Researcher: The target is a NirD/YgiW/YdeI family stress tolerance protein from Mesorhizobium sp. YM1C-6-2: MHSSLGSVQSNVTIVEQARTARVGSRVSLTGSLKKEVRRAQYLFRDATGDIRVRIERKFWRGPEVTSTTVLQLRGKVETDVRGRFVDVYYFRILD

The starting binder is a nanobody: EVQLVESGGGLVQAGGSLRLSCVASGITSSNRYTAWYRQPPGNERDWVATIYKKITLYADSVKGRFTVSRDNAKNTLYLQMNSLEPEDTATYYCWDIQTSIWGQGTLVTVSS

Backbone model:
Amino acid sequence: MHSSLGSVQSNVTIVEQARTARVGSRVSLTGSLKKEVRRAQYLFRDATGDIRVRIERKFWRGPEVTSTTVLQLRGKVETDVRGRFVDVYYFRILD
Amino acid sequence: EVQLVESGGGLVQAGGSLRLSCVASGITSSNRYTAWYRQPPGNERDWVATIYKKITLYADSVKGRFTVSRDNAKNTLYLQMNSLEPEDTATYYCWDIQTSIWGQGTLVTVSS
């Protein structure tokens, strides 16, 4: 039984939390894509604000995503020259 | 036309409870991403709680005291507010992400 109290990450579940989370933090966000801001990068919005996300083309499988489509995404907080973003490694469309 | 109408606000003493309602009209979708916000007098509008399907999320300041729920048959979102404190005084709004529609708001005043 490994009940160690080692590296327990905070659950980051809203955009507001993701905007201040440490680089490398894992996130699980629910919201919608509002617009593509550059290739493979989008503005993602939930009730707490907007954050830039990167979703590579290889993850697009299924119906067209519009600004009214609600997604659940999982990713990791990263930075680049433009600031913070979430590098997405999983998402699904929620009806 | 899509409209959101909040109700249930009023004056309540600290420690009391109040239930707010947000009725959606013009749509019948059962799976709306809807949130409660509040705007204290003279301050910015703050997020309070979100509901989408079985997912519920709360601001840290209201966790354990507020509960959001939905009655899909009535197209109504509820916010149950318990253990109210004077700092909960605000106009409360509901908001729908899919349509970007806001309600008109309902005033809650918590007196000491």

Where is the site?

Modeller: It spans target strand residues T30, G31, S32, K34, R45, D46 and Q72, and loop residues T13, I14, A47, T48, S67, T68, V70, L94 and D95. Numbering runs sequentially along each chain, not by an antibody scheme. Every structure and binding effect here is computed, not measured.

Researcher: The starting nanobody is the current lead. Are T50R, Y52F and I55T, all in CDR2, likely to harm binding?

Modeller: Yes, they are predicted to. They add a positive charge, remove a ring hydroxyl and make position 55 polar. Neither design has a reliable pose, so contacts cannot explain the loss.

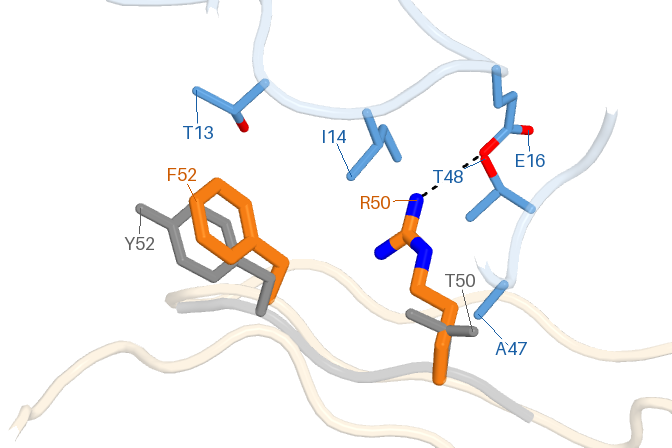
Binder Y52F and T50R near target T13, I14, A47 and T48, with old side chains gray, new ones orange and target residues blue. Only one of the repeated predictions is pictured each time, with dashes for its possible hydrogen bonds; only those that persist from model to model count as bonds in the text.

Researcher: Say whether Y33F in CDR1, with Y52D and K53R, raises binding.

Modeller: It doesn't; predicted binding falls. Position 33 loses a hydroxyl, 52 trades its ring for an acid, and 53 stays positive. The pose remains uncertain.

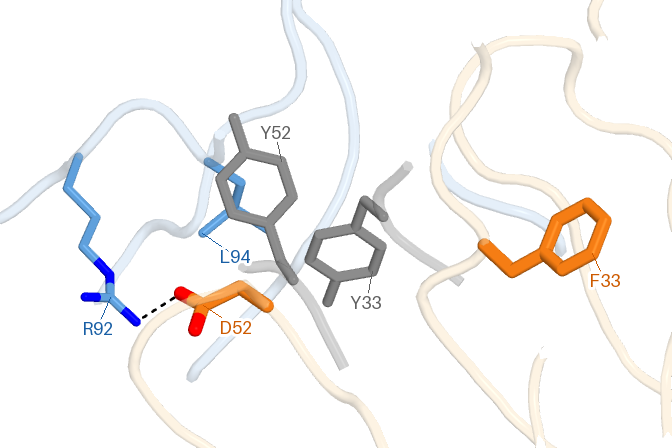
Binder Y33F and Y52D with target R92 and L94.

Researcher: Should Y33F, CDR2's L57F and CDR3's I97T go into affinity maturation?

Modeller: No; they seem to undermine modelled binding. Position 57 gains a ring and 97 turns polar, with no trustworthy contacts to interpret.

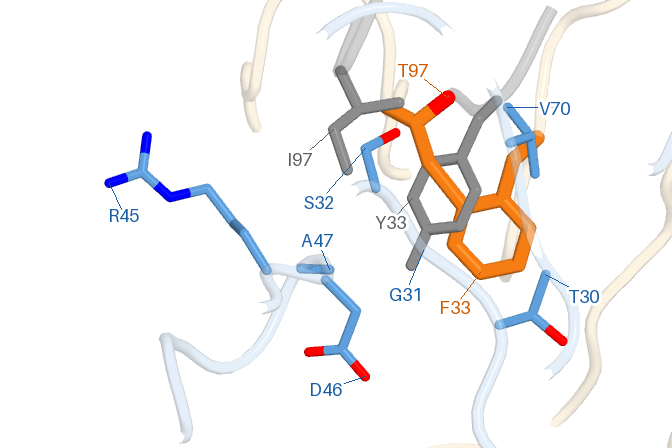
Binder Y33F and I97T with target G31, D46, A47 and V70.

Researcher: True or false: Y52F, I55L and I97V make a weaker binder.

Modeller: True, it is predicted to weaken, although all three mutations are conservative. The unsettled pose offers no reason.

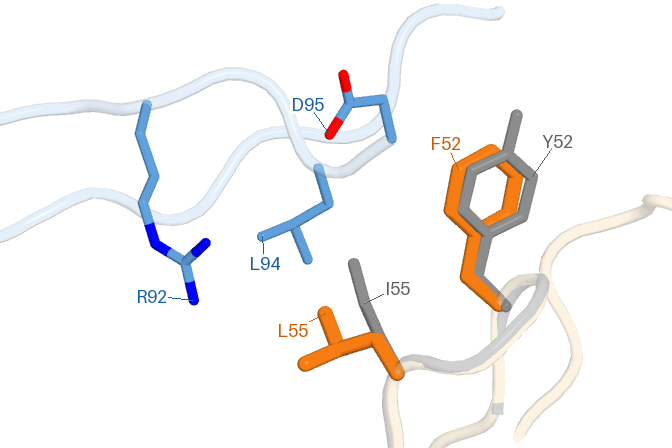
Binder Y52F and I55L with target R92, L94 and D95.

Researcher: Is Y33Q with Y52F likely to hurt?

Modeller: Yes, weaker binding is expected. One tyrosine becomes a flexible amide and the other loses its hydroxyl, but neither can be placed reliably.

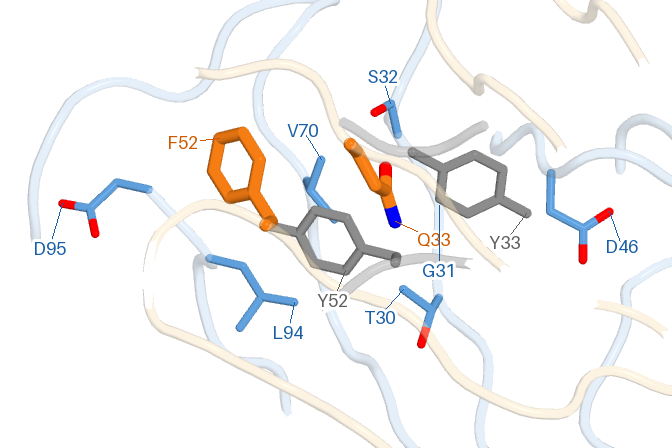
Binder Y33Q and Y52F with target G31, V70 and L94.

Researcher: Do Y52H, K53N and I55L raise binding?

Modeller: No, computed binding drops. CDR2 gets a smaller, more polar ring and loses the lysine's charge. How it meets the target is unresolved.

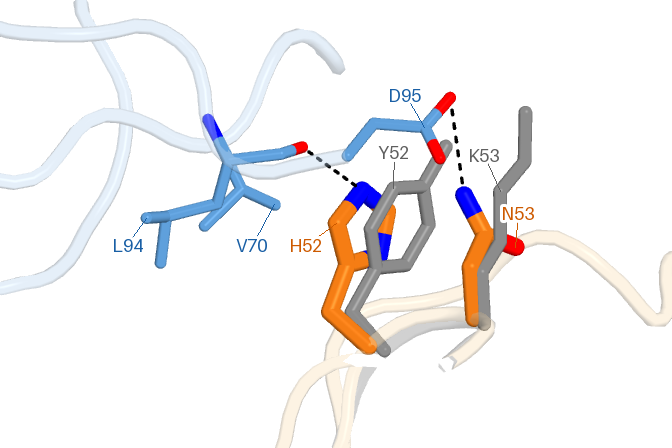
Binder Y52H and K53N with target V70, L94 and D95.

Researcher: Should Y33M and CDR3's S100V be carried forward?

Modeller: No; they appear to reduce predicted affinity. Both replace hydroxyl-bearing residues with nonpolar ones, without yielding a dependable pose.

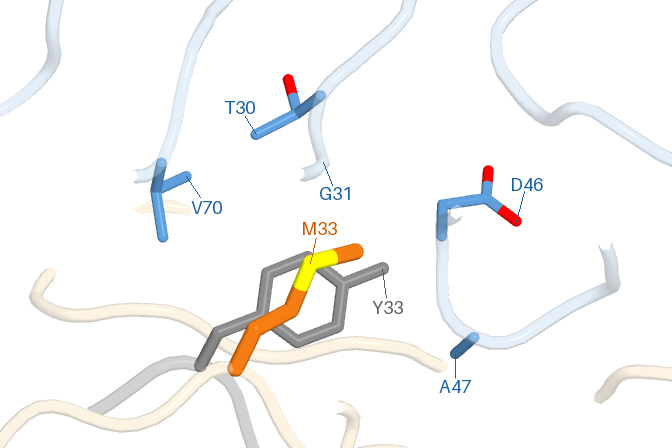
Binder Y33M with target G31, D46 and V70.

Researcher: True or false: Y33S with I97P weakens binding.

Modeller: True, in the prediction. Serine removes an aromatic surface and proline restricts the CDR3 backbone, though the cause of the loss is unclear.

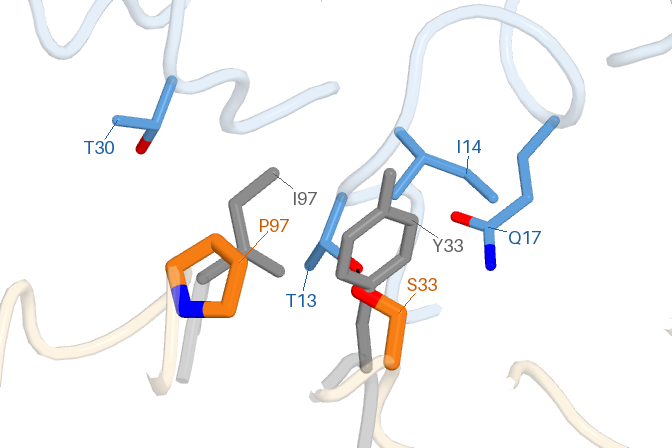
Binder Y33S and I97P with target T13, I14, Q17 and T30.

Researcher: Are Y33P, I97H and S100G likely to be harmful?

Modeller: Yes, modelled binding suffers. Proline constrains CDR1, while histidine adds polarity and glycine flexibility to CDR3. No firm contacts show which matters.

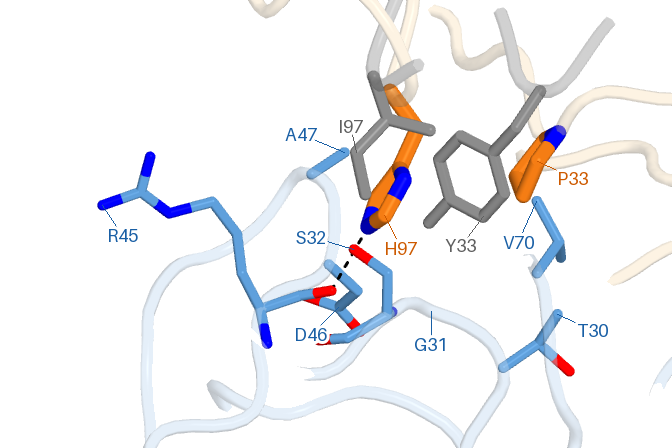
Binder I97H and Y33P with target G31, R45, D46 and A47.

Researcher: Say whether Y52F, Q98F and S100R improve binding.

Modeller: They don't; they lower predicted affinity. CDR3 gains a ring and a positive charge, and the binder's placement stays doubtful.

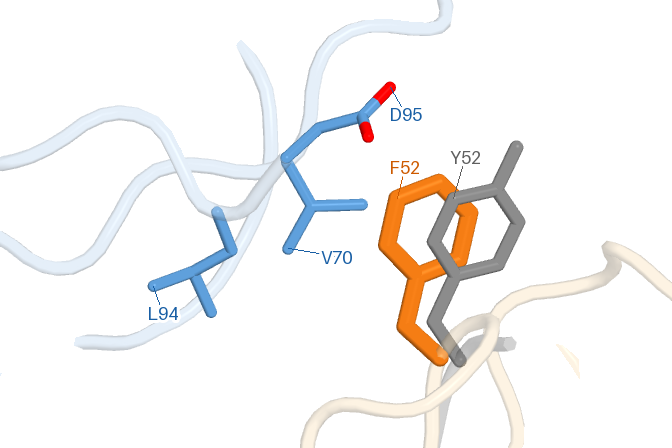
Binder Y52F with target V70, L94 and D95.

Researcher: Do Y52L and I55Y belong in affinity maturation?

Modeller: No; they seem to weaken computed binding. In effect the tyrosine moves from 52 to 55, again without a credible pose. The starting nanobody remains the current lead.

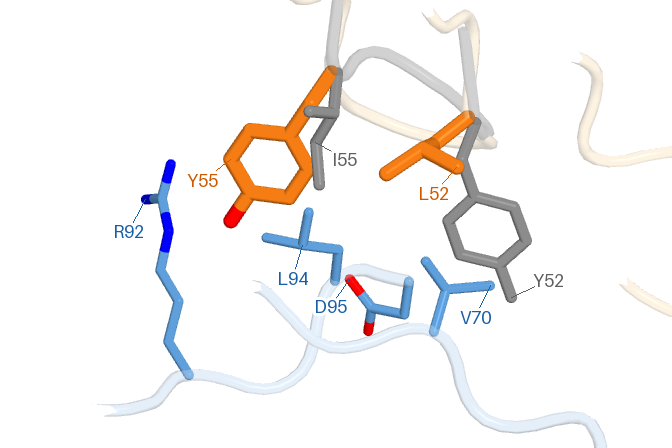
Binder Y52L and I55Y with target V70, R92 and L94.

Researcher: True or false: I55F with L57Q makes a weaker binder.

Modeller: False, it is predicted to bind far more strongly, and it becomes the current lead. A well-defined pose now appears. Binder F55 rests against target T30 and L94, and binder Q57 hydrogen-bonds to the backbone of target T13. A flat, nonpolar ring plausibly suits the threonine methyl and the leucine, while glutamine offers a hydrogen bond that a leucine side chain cannot. The mutations arrive together, so neither earns the credit alone.

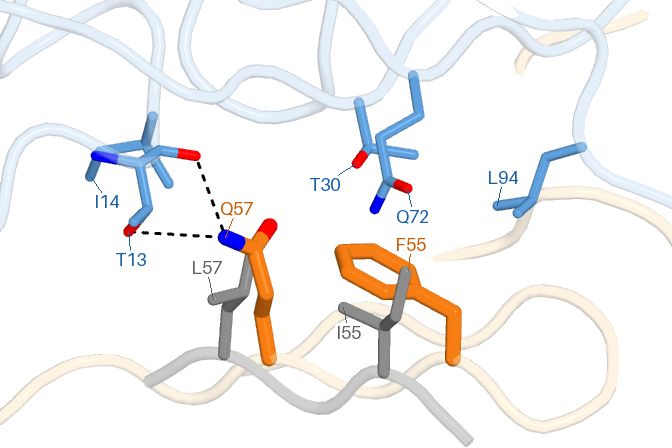
Binder I55F and L57Q with target T13, T30 and L94.

Researcher: Is A35G in CDR1, with Y52I and K53L, likely to harm binding?

Modeller: Yes, the predicted loss is large, so the current lead stays. In the lead, binder A35 only grazes target A47, but binder Y52 lies against target V70 and L94. Binder K53 contacts target D95 and hydrogen-bonds to its backbone. The variant has no reliable pose. Isoleucine may cover the nonpolar patch less well than a ring, and leucine lacks lysine's attraction to the target's acidic C-terminus. Glycine could also loosen the binder's backbone.

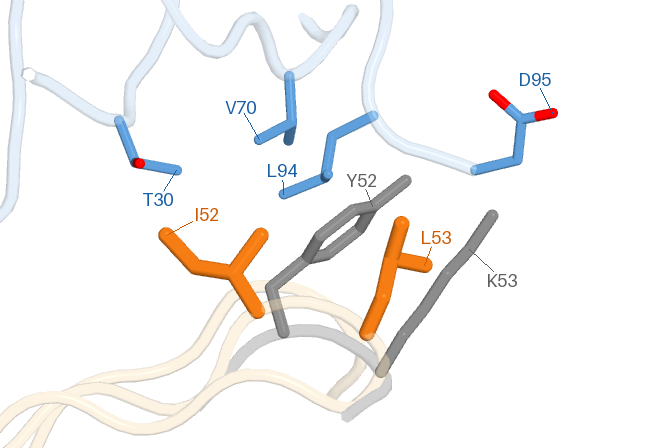
Binder Y52I and K53L with target V70, L94 and D95.

Researcher: Say whether W95I, I97V and S100D, all in CDR3, raise binding.

Modeller: They do in the prediction, and all three join the current lead. Binder W95 lies against target R45 and A47, whereas I95 makes no lasting contact. Binder I97 touches target K34 and bonds to it through its own backbone; V97 instead sits on target R45, D46 and A47. Binder S100 brushes target R45, while D100 has no steady partner, so there is no sign of a salt bridge.

Elsewhere, binder Y33 gains contact with target G31, and binder Q98 bonds to the backbone of target T68. Target A47 loses its contacts with binder Y33 and W47, including a hydrogen bond from the tyrosine. Removing the bulky tryptophan may let CDR3 resettle with valine on that patch, but the trial isolates no single mutation.

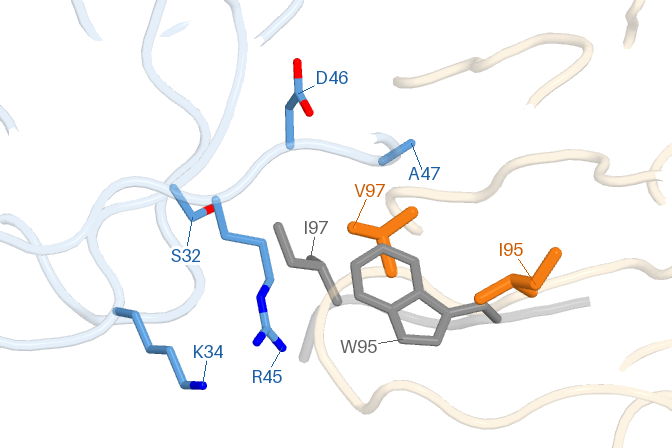
Binder I97V and W95I with target K34, R45, D46 and A47.

Researcher: Should A35I, F55Y and Q98T go into affinity maturation?

Modeller: No; they seem to undermine predicted binding severely. In the current lead, binder A35 skims target A47, binder F55 covers target T30 and L94, and binder Q98 both touches and hydrogen-bonds to target T68. With the mutations, the pose becomes uncertain. Isoleucine may crowd position 35, threonine may be too short to replace glutamine, and tyrosine brings a hydroxyl to a largely nonpolar contact. Their effects cannot be separated.

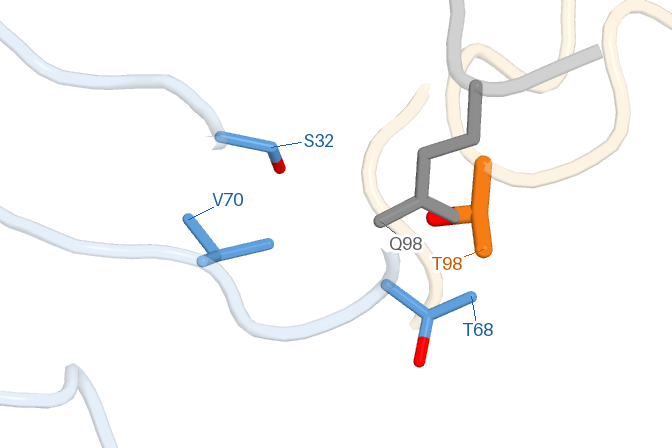
Binder Q98T with target S32, T68 and V70.

Researcher: True or false: Y52W, F55W and Q57E weaken the binder.

Modeller: True, modelled binding becomes much weaker, and the current lead stands. Binder W52 keeps the tyrosine's contacts with target V70 and L94 and adds a hydrogen bond to the latter's backbone. Binder T50 also reaches target A47. However, binder W55 retains target L94 while losing T30. Binder E57 merely skirts target T13 and I14, giving up glutamine's hydrogen bonds to T13. Charged glutamate cannot donate a hydrogen bond as the amide can, and two tryptophans may be too bulky together. Either could outweigh the added contacts.

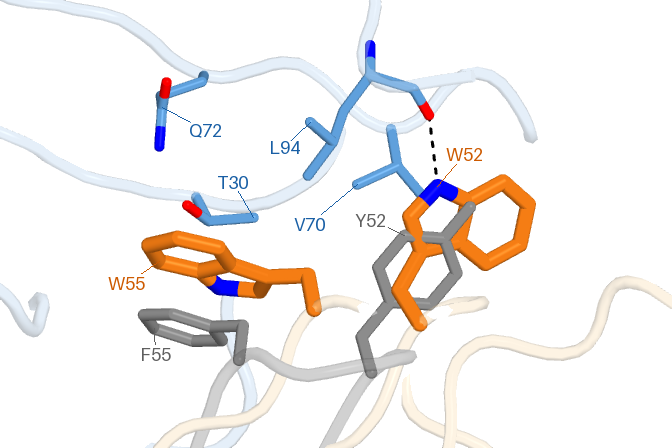
Binder F55W and Y52W with target T30, V70, Q72 and L94.

Researcher: Are S29V, R32S and Y33F in CDR1 likely to be harmful?

Modeller: No, they are predicted to help, and they enter the current lead. Binder positions 29 and 32 have no persistent target contact before or after. Binder F33 keeps the tyrosine's packing against target G31, D46 and V70 but loses its hydrogen bond to the backbone of target T30. Binder Q98 also stops leaning on target T68. The hydroxyl at 33 therefore looks dispensable here, though the contacts do not explain the gain. Y33F also appears in two earlier unfavorable combinations, so it cannot be called helpful by itself.

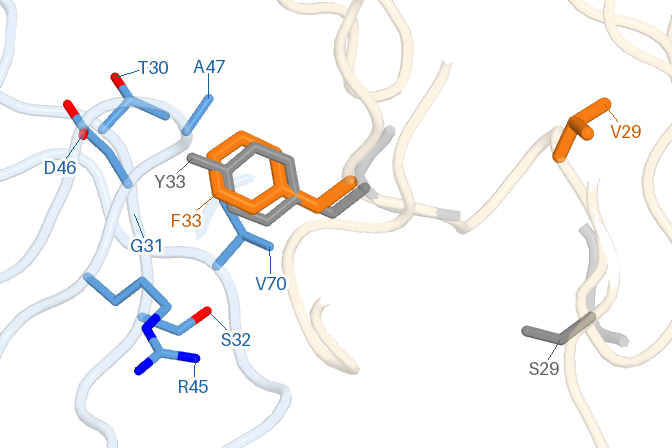
Binder Y33F and S29V with target T30, G31, D46 and V70.

Researcher: Say whether Y52F, F55Y and Q57N raise binding.

Modeller: They don't; predicted binding is about flat, so the current lead is kept. Binder F52 covers target V70 and L94 just as tyrosine does. Binder Y55 holds target L94 but loses T30, and the shorter binder N57 still hydrogen-bonds to target T13, though no longer to its backbone. Binder V97 loses target R45, while binder F33 picks up target T30 and binder Q98 regains target T68. These shifts may cancel out. F55Y is tolerated in this company, which cautions against blaming it alone for the earlier large loss.

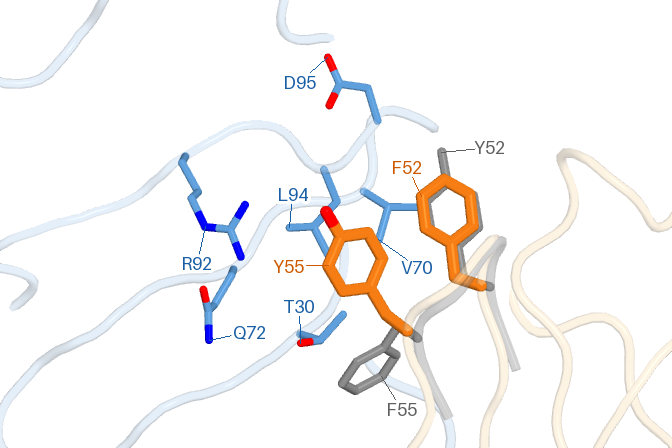
Binder F55Y and Y52F with target T30, V70 and L94.

Researcher: Which design is best overall?

Modeller: The one carrying S29V, R32S, Y33F, I55F, L57Q, W95I, I97V and S100D. It has a confidently modelled interface and is predicted to bind far better than the start: EVQLVESGGGLVQAGGSLRLSCVASGITVSNSFTAWYRQPPGNERDWVATIYKKFTQYADSVKGRFTVSRDNAKNTLYLQMNSLEPEDTATYYCIDVQTDIWGQGTLVTVSS

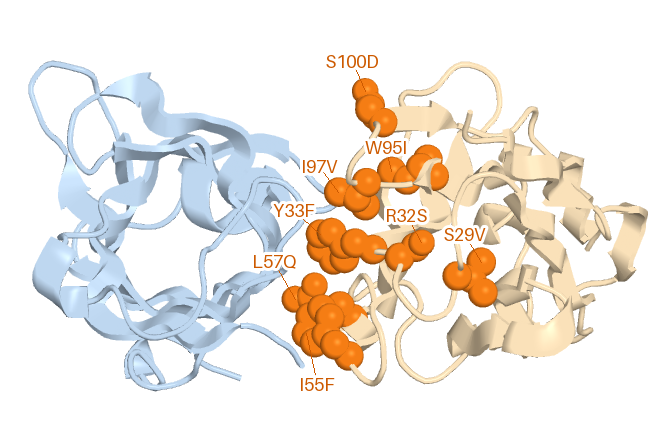
The whole final complex, with the target pale blue, the binder pale orange and side chains that differ from the start as orange spheres.

Researcher: What does this target want from a binder?

Modeller: The predictions favor aromatic rings at binder positions 33, 52 and 55: F33 on target G31, D46 and V70, Y52 on target V70 and L94, and F55 on target T30 and L94. A small nonpolar binder V97 covers target R45, D46 and A47.

Around these, the favored design has long polar side chains. Binder Q57 hydrogen-bonds to target T13, binder Q98 ends up bonding to target S32 and K34, and the positive binder K53 meets target D95. In the binder's framework, Y37 bonds to the backbone of target A47, and W47 rests on target I14 and T48.

The predictions disfavor replacing the binder's ring at 52 and charge at 53 with aliphatic residues, pairing tryptophans at 52 and 55 with an acid at 57, and enlarging 35 while shortening 98. Each warning comes from combined mutations, so it applies most safely to the whole combination tried.